Researcher: The site on this flavin reductase from Actinoplanes mixes exposed aromatic and aliphatic side chains with polar and charged ones. How does a binder cover the greasy parts without stranding a polar group away from water? We start from an 85-residue minibinder.

Target: MDGGHRPKRPEWDCAACGRDWPCDPAREELAADTGGGTTLAVLMWTYLEDFALDAGPGPFAGAFDRFIAWTRGGTRGQ

Starting binder: SDRDDIFDIMESLMEFFFDIISDDDSSPDVIDAFKDTLDVKEAFEKALESAESPSEIIDAFRSFIRKLKSILQEFWKNADLAADL

The predicted pose of the binder on its target:
């Protein structure tokens, strides 16, 4: 029913809501599934590697904030 | 600009890594992780300086990410993190 909040490659828009993946629902699910912390961060580093493969030479601006920073609570003011 | 963006991500990943391991106050494992991380950073910077094509830039960046992830995994191999990988 909800279609799942998964990355649509190679664009990395969310397949369910169309926002940049990981969208807010995806972030919540990923944190819940991993328990957060370092486990979540390493999972997201794996996704960042895949994103770098798909994005080619860019755009990489903001990729740290998009994929990594929020795993330790960097997403709050946005 | 692509190099600048990738370099900015490298700097941010280094800061993020240091924040994670700084909680463990100067243990020998932290010191070894810092040393390995600095070696990986230096190798990545040299690879970026030598890269002539978008493909070479992306390969260097992916190698950098992979090597940092390996260092973090080794650092945390006795924690729940290692069990998920």
């Amino acid at each position: 029913m909800d279609g799942g909040h998964r990355p649509k490659r190679p664009e990395w828009d969310c397949a369910a809501c169309g926002r940049d993946w990981p969208c807010d629902p995806a972030r919540e699910e990923l944190a819940a599934d991993t328990g957060g912390g370092t486990t979540l961060a390493v999972l997201m580093w794996t996704y960042l590697e895949d994103f770098a493969l798909d994005a080619g030479p860019g755009p990489f601006a903001g990729a740290f904030d998009r994929f990594i920073a929020w795993t330790r609570g960097g997403t709050r003011g946005q | 600009s692509d190099r600048d963006d990738i370099f900015d991500i490298m700097e941010s990943l280094m800061e993020f890594f240091f924040d994670i391991i700084s909680d463990d106050d100067s243990s020998p494992d932290v010191i070894d992780a810092f040393k390995d991380t600095l070696d990986v950073k230096e190798a990545f910077e040299k690879a970026l300086e030598s890269a002539e094509s978008p493909s070479e830039i992306i390969d260097a960046f992916r190698s950098f990410i992979r090597k940092l992830k390996s260092i973090l995994q080794e650092f945390w191999k006795n924690a729940d993190l290692a069990a998920d990988l």

Modeller: The structures and outcomes here all come from a prediction model rather than measurement, so real binding may differ. Each mutant is compared with the parent, the best design so far.

Researcher: Take I to V at position 21, in the binder's first helix, with W to D at position 76, in a loop. What do the old residues touch?

Modeller: That is unclear, as the starting design has no reliable placement on the target. The mutant is predicted to bind better and becomes the parent. D76 rests against target T38, while V21 makes no consistent contact. A small polar residue may suit that threonine better than a bulky indole, but neither edit can be credited alone.

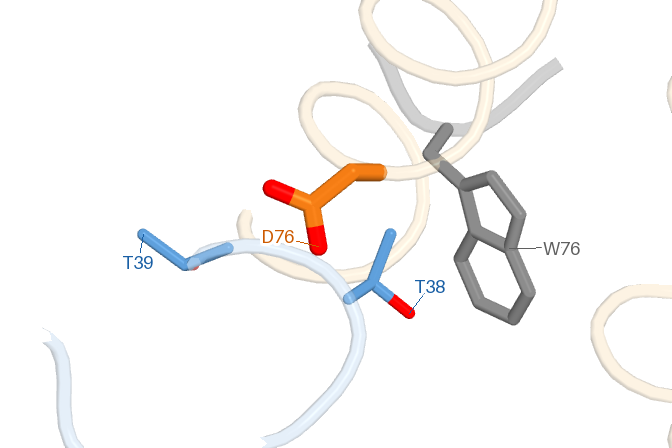
W to D at position 76 beside target T38 and T39, with the old side chain gray, the new one orange and target residues blue. In every panel, a dashed line is a polar contact in that particular model; only those that persist from model to model count as bonds in the text.

Researcher: What about K to R at position 69, in the third helix?

Modeller: K69 lies against target W45 and T46, hydrogen bonds to T46 and forms a salt bridge with E49. Predicted binding is about the same, so lysine stays. Arginine meets target V42 and W45 without those polar links, perhaps trading them for comparable packing.

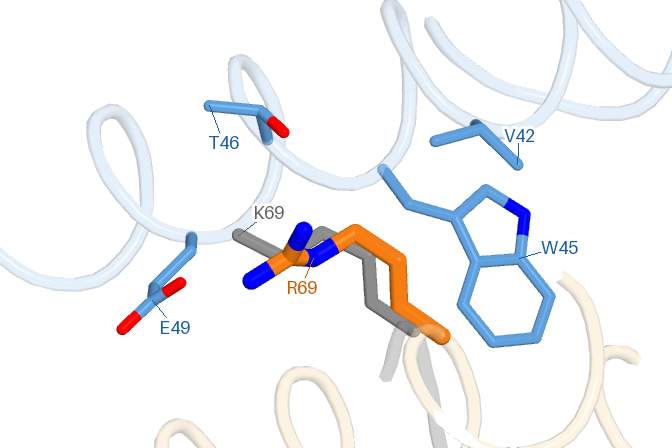
K to R at position 69, with target V42, W45, T46 and E49.

Researcher: And R to I at position 66, on the same helix?

Modeller: R66 touches target E49 and pairs with its charge. The mutant is predicted to bind much like the parent, which is kept. Isoleucine still touches E49, but the salt bridge goes, as does one from binder R62. Water may largely compensate for such ion pairs.

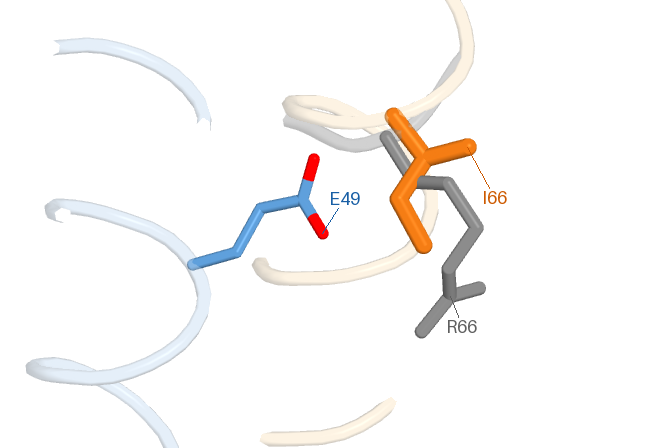
R to I at position 66, with target E49.

Researcher: Next is S to E at position 12, in the first helix.

Modeller: S12 sits against target F64. No real change in binding is predicted, and serine remains. Glutamate keeps that contact but approaches the like charge of target D65, so any added packing may be offset by repulsion.

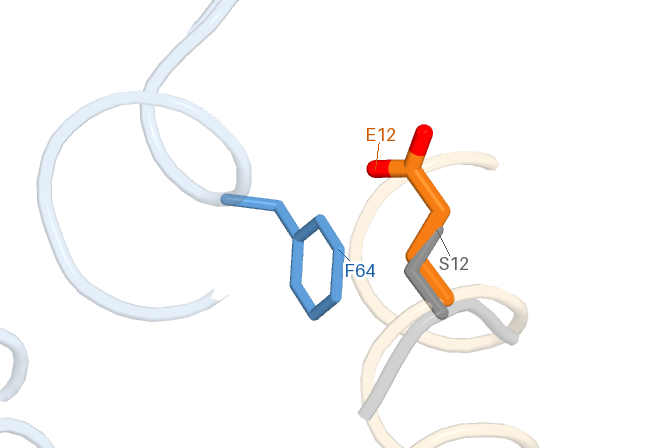
S to E at position 12, with target F64.

Researcher: How about F to V at position 16 with K to W at position 69?

Modeller: F16, in the first helix, nestles among target A41, W45, F64, I68 and R72, while K69 has its links to W45, T46 and E49. This mutant is predicted to bind far worse and is dropped. It no longer has a dependable position on the target. Valine could leave a hollow where the ring sat, and tryptophan could crowd a polar spot, but their effects cannot be separated.

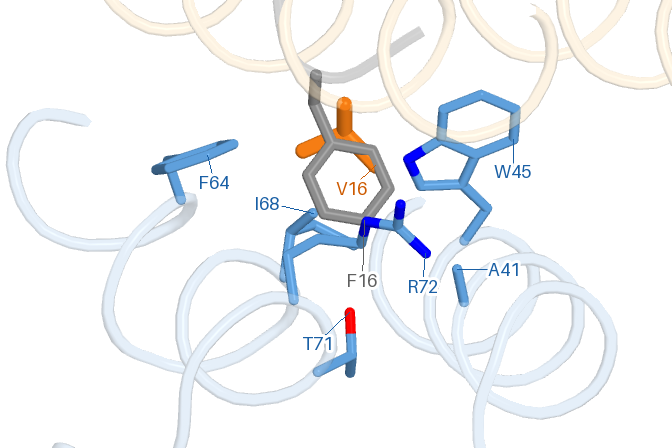
F to V at position 16, with target A41, W45, F64, I68, T71 and R72.

Researcher: What happens with F to L at position 17?

Modeller: F17, also in the first helix, has no lasting contact with the target. The mutant is predicted to bind far better and is the new parent. Leucine makes no steady contact either, yet binder D23 gains a salt bridge to target R72, binder L72 reaches target A41, and binder D76 hydrogen bonds to target T39. The effect looks indirect, possibly through how the binder's helices settle together.

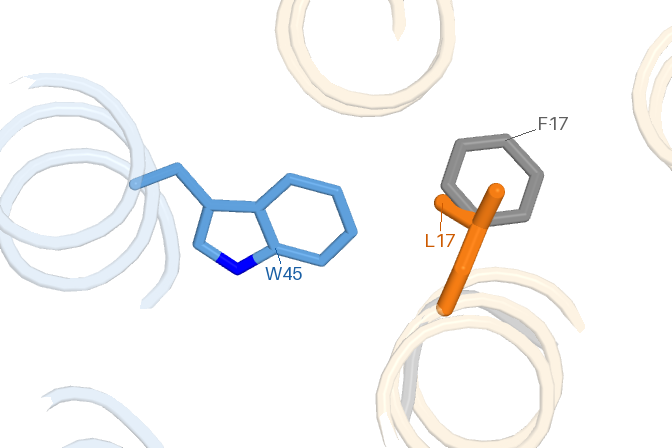
F to L at position 17, with target W45.

Researcher: Now R to K at position 66?

Modeller: R66 is in contact with target E49 and salt-bridged to it. Binding is predicted to be essentially unchanged, so arginine stays. Lysine touches E49, but the bridges from both this position and binder R62 disappear. As with isoleucine, those pairings seem dispensable.

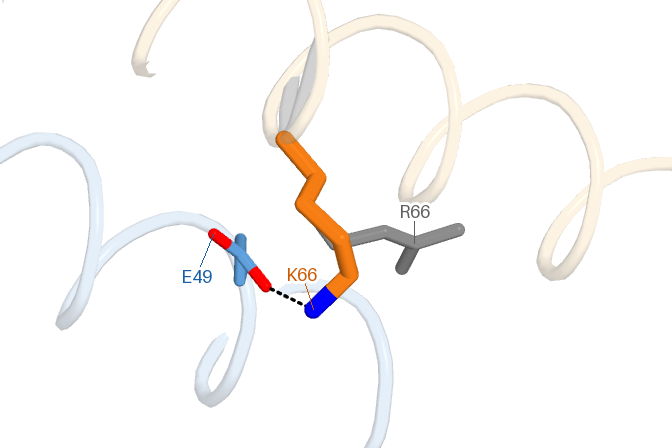
R to K at position 66, with target E49.

Researcher: Consider I to M at position 6 with L to I at position 68.

Modeller: I6, in the first helix, leans on target F60, and L68, in the third, on target W45. The pair is predicted to bind far worse and is discarded. Both contacts persist, and M6 adds target P57. However, binder D5 loses target F60 and A61, and binder L13 loses target L48. The altered shapes may shift the first helix, though either edit could be responsible.

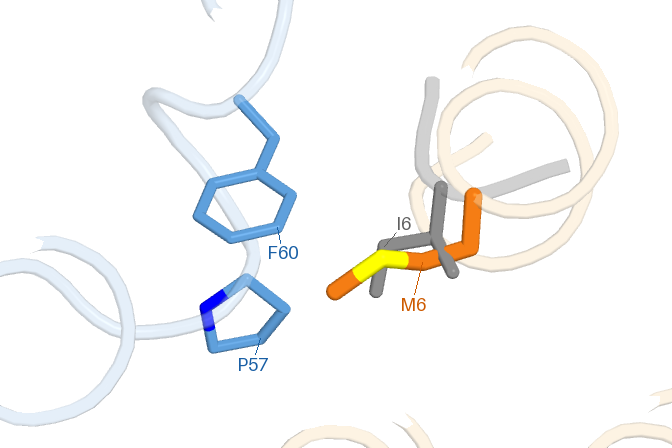
I to M at position 6, with target P57 and F60.

Researcher: What does D to Q at position 19 do?

Modeller: D19, in the first helix, only grazes target R72. The prediction is for similar binding, and the parent stands. Glutamine brushes R72 just as lightly, while binder I20 loses touch with it. The charge at 19 probably contributes little.

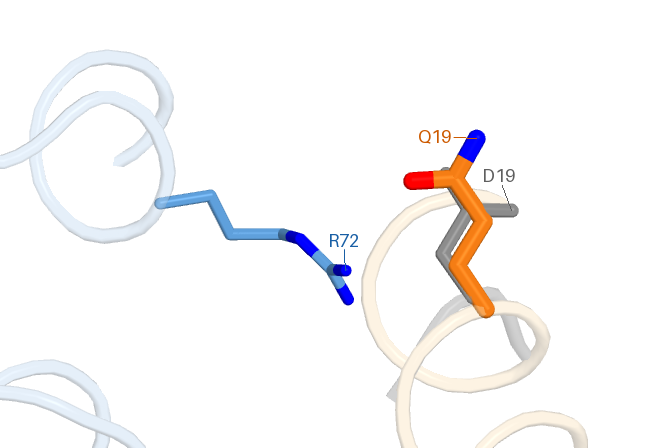
D to Q at position 19, with target R72.

Researcher: And D to N at position 76?

Modeller: D76 lies against target T38 and T39 and hydrogen bonds to T39. With asparagine the binder is predicted to bind worse, so aspartate stays. N76 retains only T38, and binder L72 parts from target A41. The two side chains are similar in size, which suggests that the carboxylate, a stronger hydrogen bond acceptor, holds this end in place.

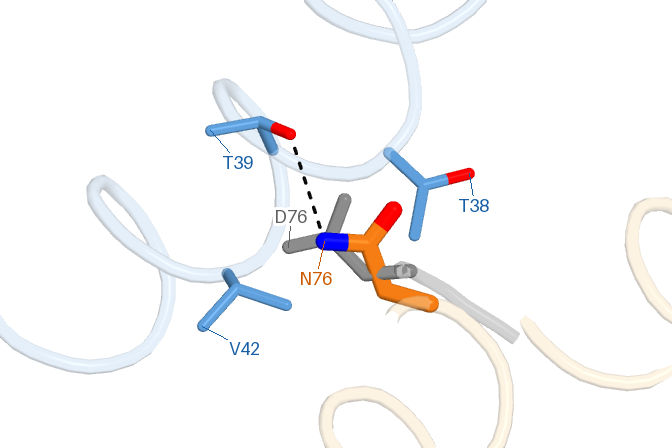
D to N at position 76, with target T38, T39 and V42.

Researcher: Then I to A at position 58, in the third helix?

Modeller: I58 contacts G56 and F60 in a target loop. The mutant is predicted to bind better and takes over as parent. Alanine meets target P57 and F60. Binder R62 now hydrogen bonds to the backbone of target A52 and G56 instead of E49, and the backbone of binder I65 bonds to target W45. Binder D5 loses target F60, and binder F61 loses target A52. The smaller side chain probably lets the helix seat more snugly.

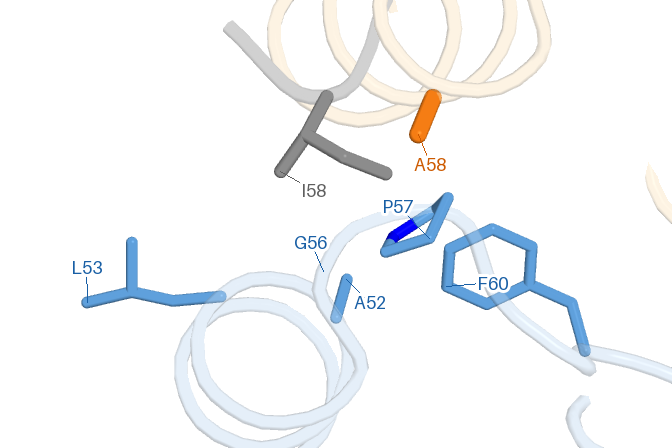
I to A at position 58, with target A52, L53, G56, P57 and F60.

Researcher: What of I to E at position 9, in the first helix?

Modeller: I9 rests on target F60. Predicted binding hardly moves, and isoleucine is retained. Glutamate runs along target F60 through A63 and hydrogen bonds to the backbone of G62, A63 and F64. Meanwhile binder L13 loses target I68, and binder R62 loses target L53. Those losses, plus the cost of stripping water from a carboxylate, may cancel the gain.

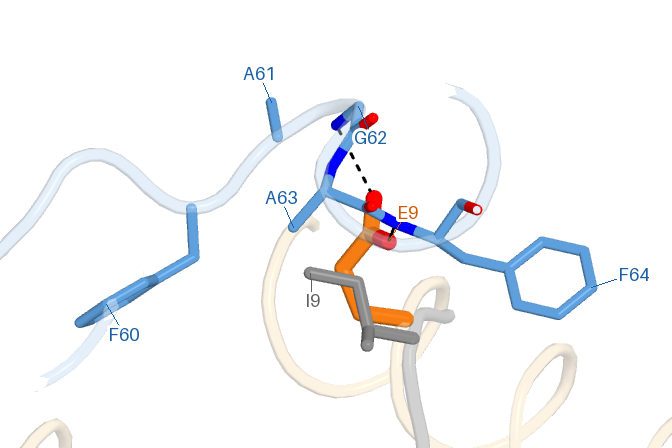
I to E at position 9, with target F60, A61, G62, A63 and F64.

Researcher: How does D to H at position 24 fare?

Modeller: D24 is in a binder loop, with no stable target contact. The mutant is predicted to bind worse and is set aside. Histidine has no such contact either. Elsewhere, binder A58 loses target P57 and F60, and binder R62 loses its bond to target A52, while binder P54 and F61 gain target P57 and A52, respectively. The contacts do not explain why this edit causes that shift.

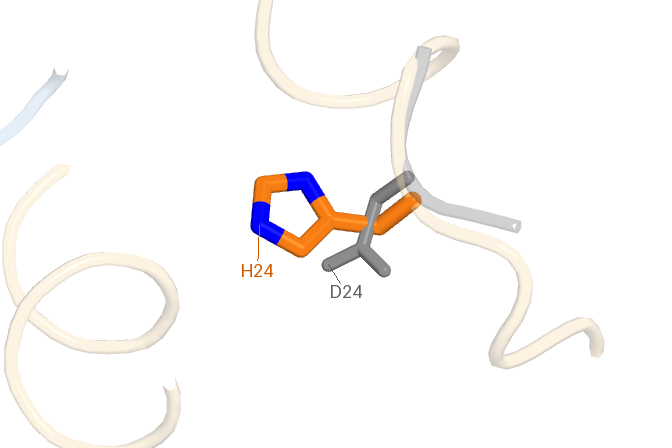
D to H at position 24, with no target residue close enough to draw.

Researcher: And K to R at position 41, in the second helix?

Modeller: K41 does not consistently reach the target. The mutant is predicted to bind about equally well, leaving the parent in place. Arginine also stays clear, as might be expected of a swap that keeps the charge away from the interface.

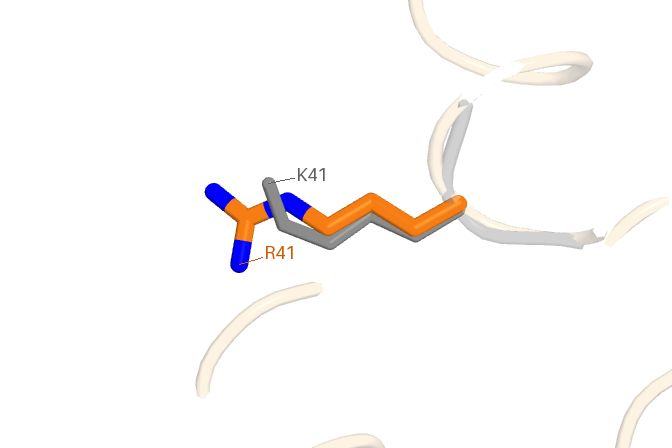
K to R at position 41, with no target residue close enough to draw.

Researcher: What about A to L at position 58?

Modeller: A58 sits against target P57 and F60. The leucine mutant is predicted to bind worse, so alanine stays. L58 meets target A52 and G56 instead. Binder F61 regains target A52, and binder R62 swaps its bonds to the target's A52 and G56 backbone for a hydrogen bond and salt bridge with E49. Binder I65 loses its backbone bond to target W45. This resembles the isoleucine arrangement, suggesting that bulk here hinders close seating.

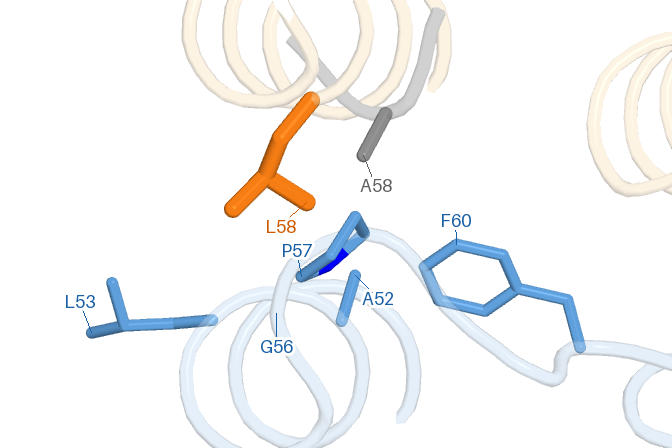
A to L at position 58, with target A52, L53, G56, P57 and F60.

Researcher: Take D to M at position 2 with I to L at position 20, both in the first helix.

Modeller: D2 has no regular target partner, and I20 lies along target R72. Together the edits are predicted to bind worse than the parent, and neither is kept. M2 reaches target P57 and F60, and L20 still touches R72, but binder D76 no longer rests against target T39. A slight tilt of the binder is conceivable, though the cause cannot be assigned to either edit.

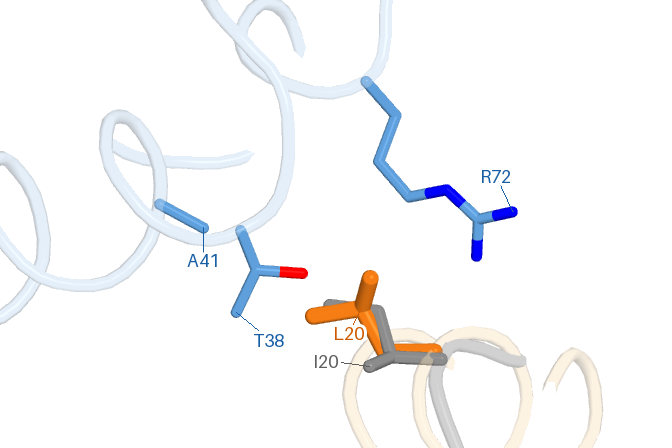
I to L at position 20, with target T38, A41 and R72.

Researcher: And I to D at position 65, in the third helix?

Modeller: I65 fits against target L48 and E49, and its backbone hydrogen bonds to target W45. This mutant is predicted to bind far worse, so isoleucine remains. The binder loses any well-defined placement. Aspartate likely buries a charge against L48 while repelling E49, and it is also less suited to a helix.

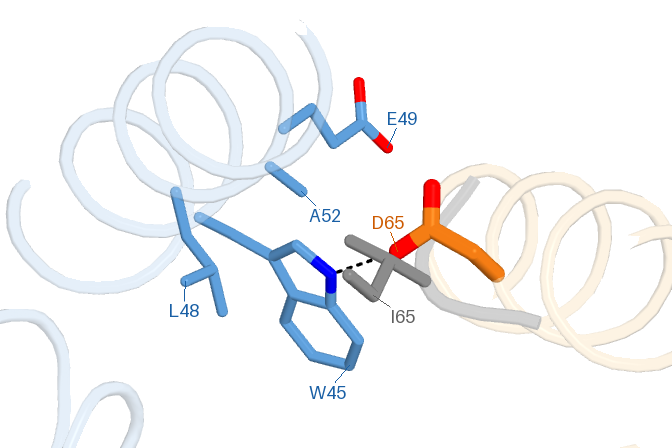
I to D at position 65, with target W45, L48, E49 and A52.

Researcher: Which design comes out best overall?

Modeller: The one carrying I to V at position 21, W to D at position 76, F to L at position 17 and I to A at position 58. It is predicted to bind far better than the start, with a confidently modelled interface.

Final binder: SDRDDIFDIMESLMEFLFDIVSDDDSSPDVIDAFKDTLDVKEAFEKALESAESPSEIADAFRSFIRKLKSILQEFDKNADLAADL

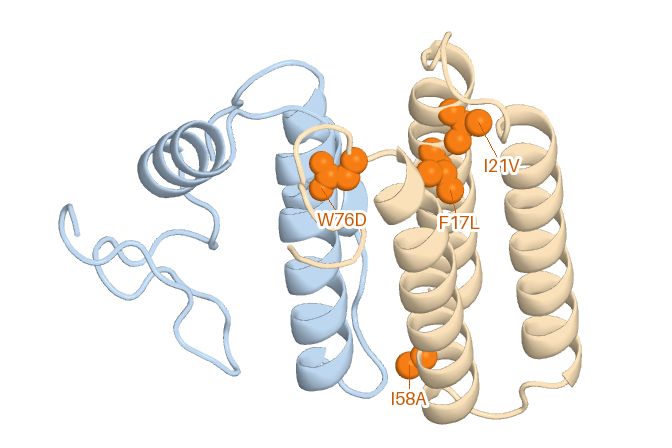
The final complex, with the target pale blue, the binder pale orange and side chains that differ from the start as orange spheres.

Researcher: So what does this target want from a binder?

Modeller: The predictions favor a nonpolar face built from the first and third helices. Binder L13, F16, I65, L68 and L72 cover the patch around target W45, L48 and F64, while binder I6, I9 and F61 meet target F60. Around that face, they favor a small residue at 58, apparently letting binder R62 reach the target backbone, and aspartate at 76 for target T39. Binder D23 pairs with target R72, and binder K69 with target E49, though arginine serves about as well at 69. Behind the interface, leucine is favored over phenylalanine at 17.

Positions 9, 12, 19, 41 and 66 tolerate the replacements tried, and extra contacts alone do not ensure better predicted binding. The predictions argue against aspartate at 65, bulk at 58, asparagine at 76 and histidine at 24, and against the paired edits at 16 and 69, 6 and 68, and 2 and 20.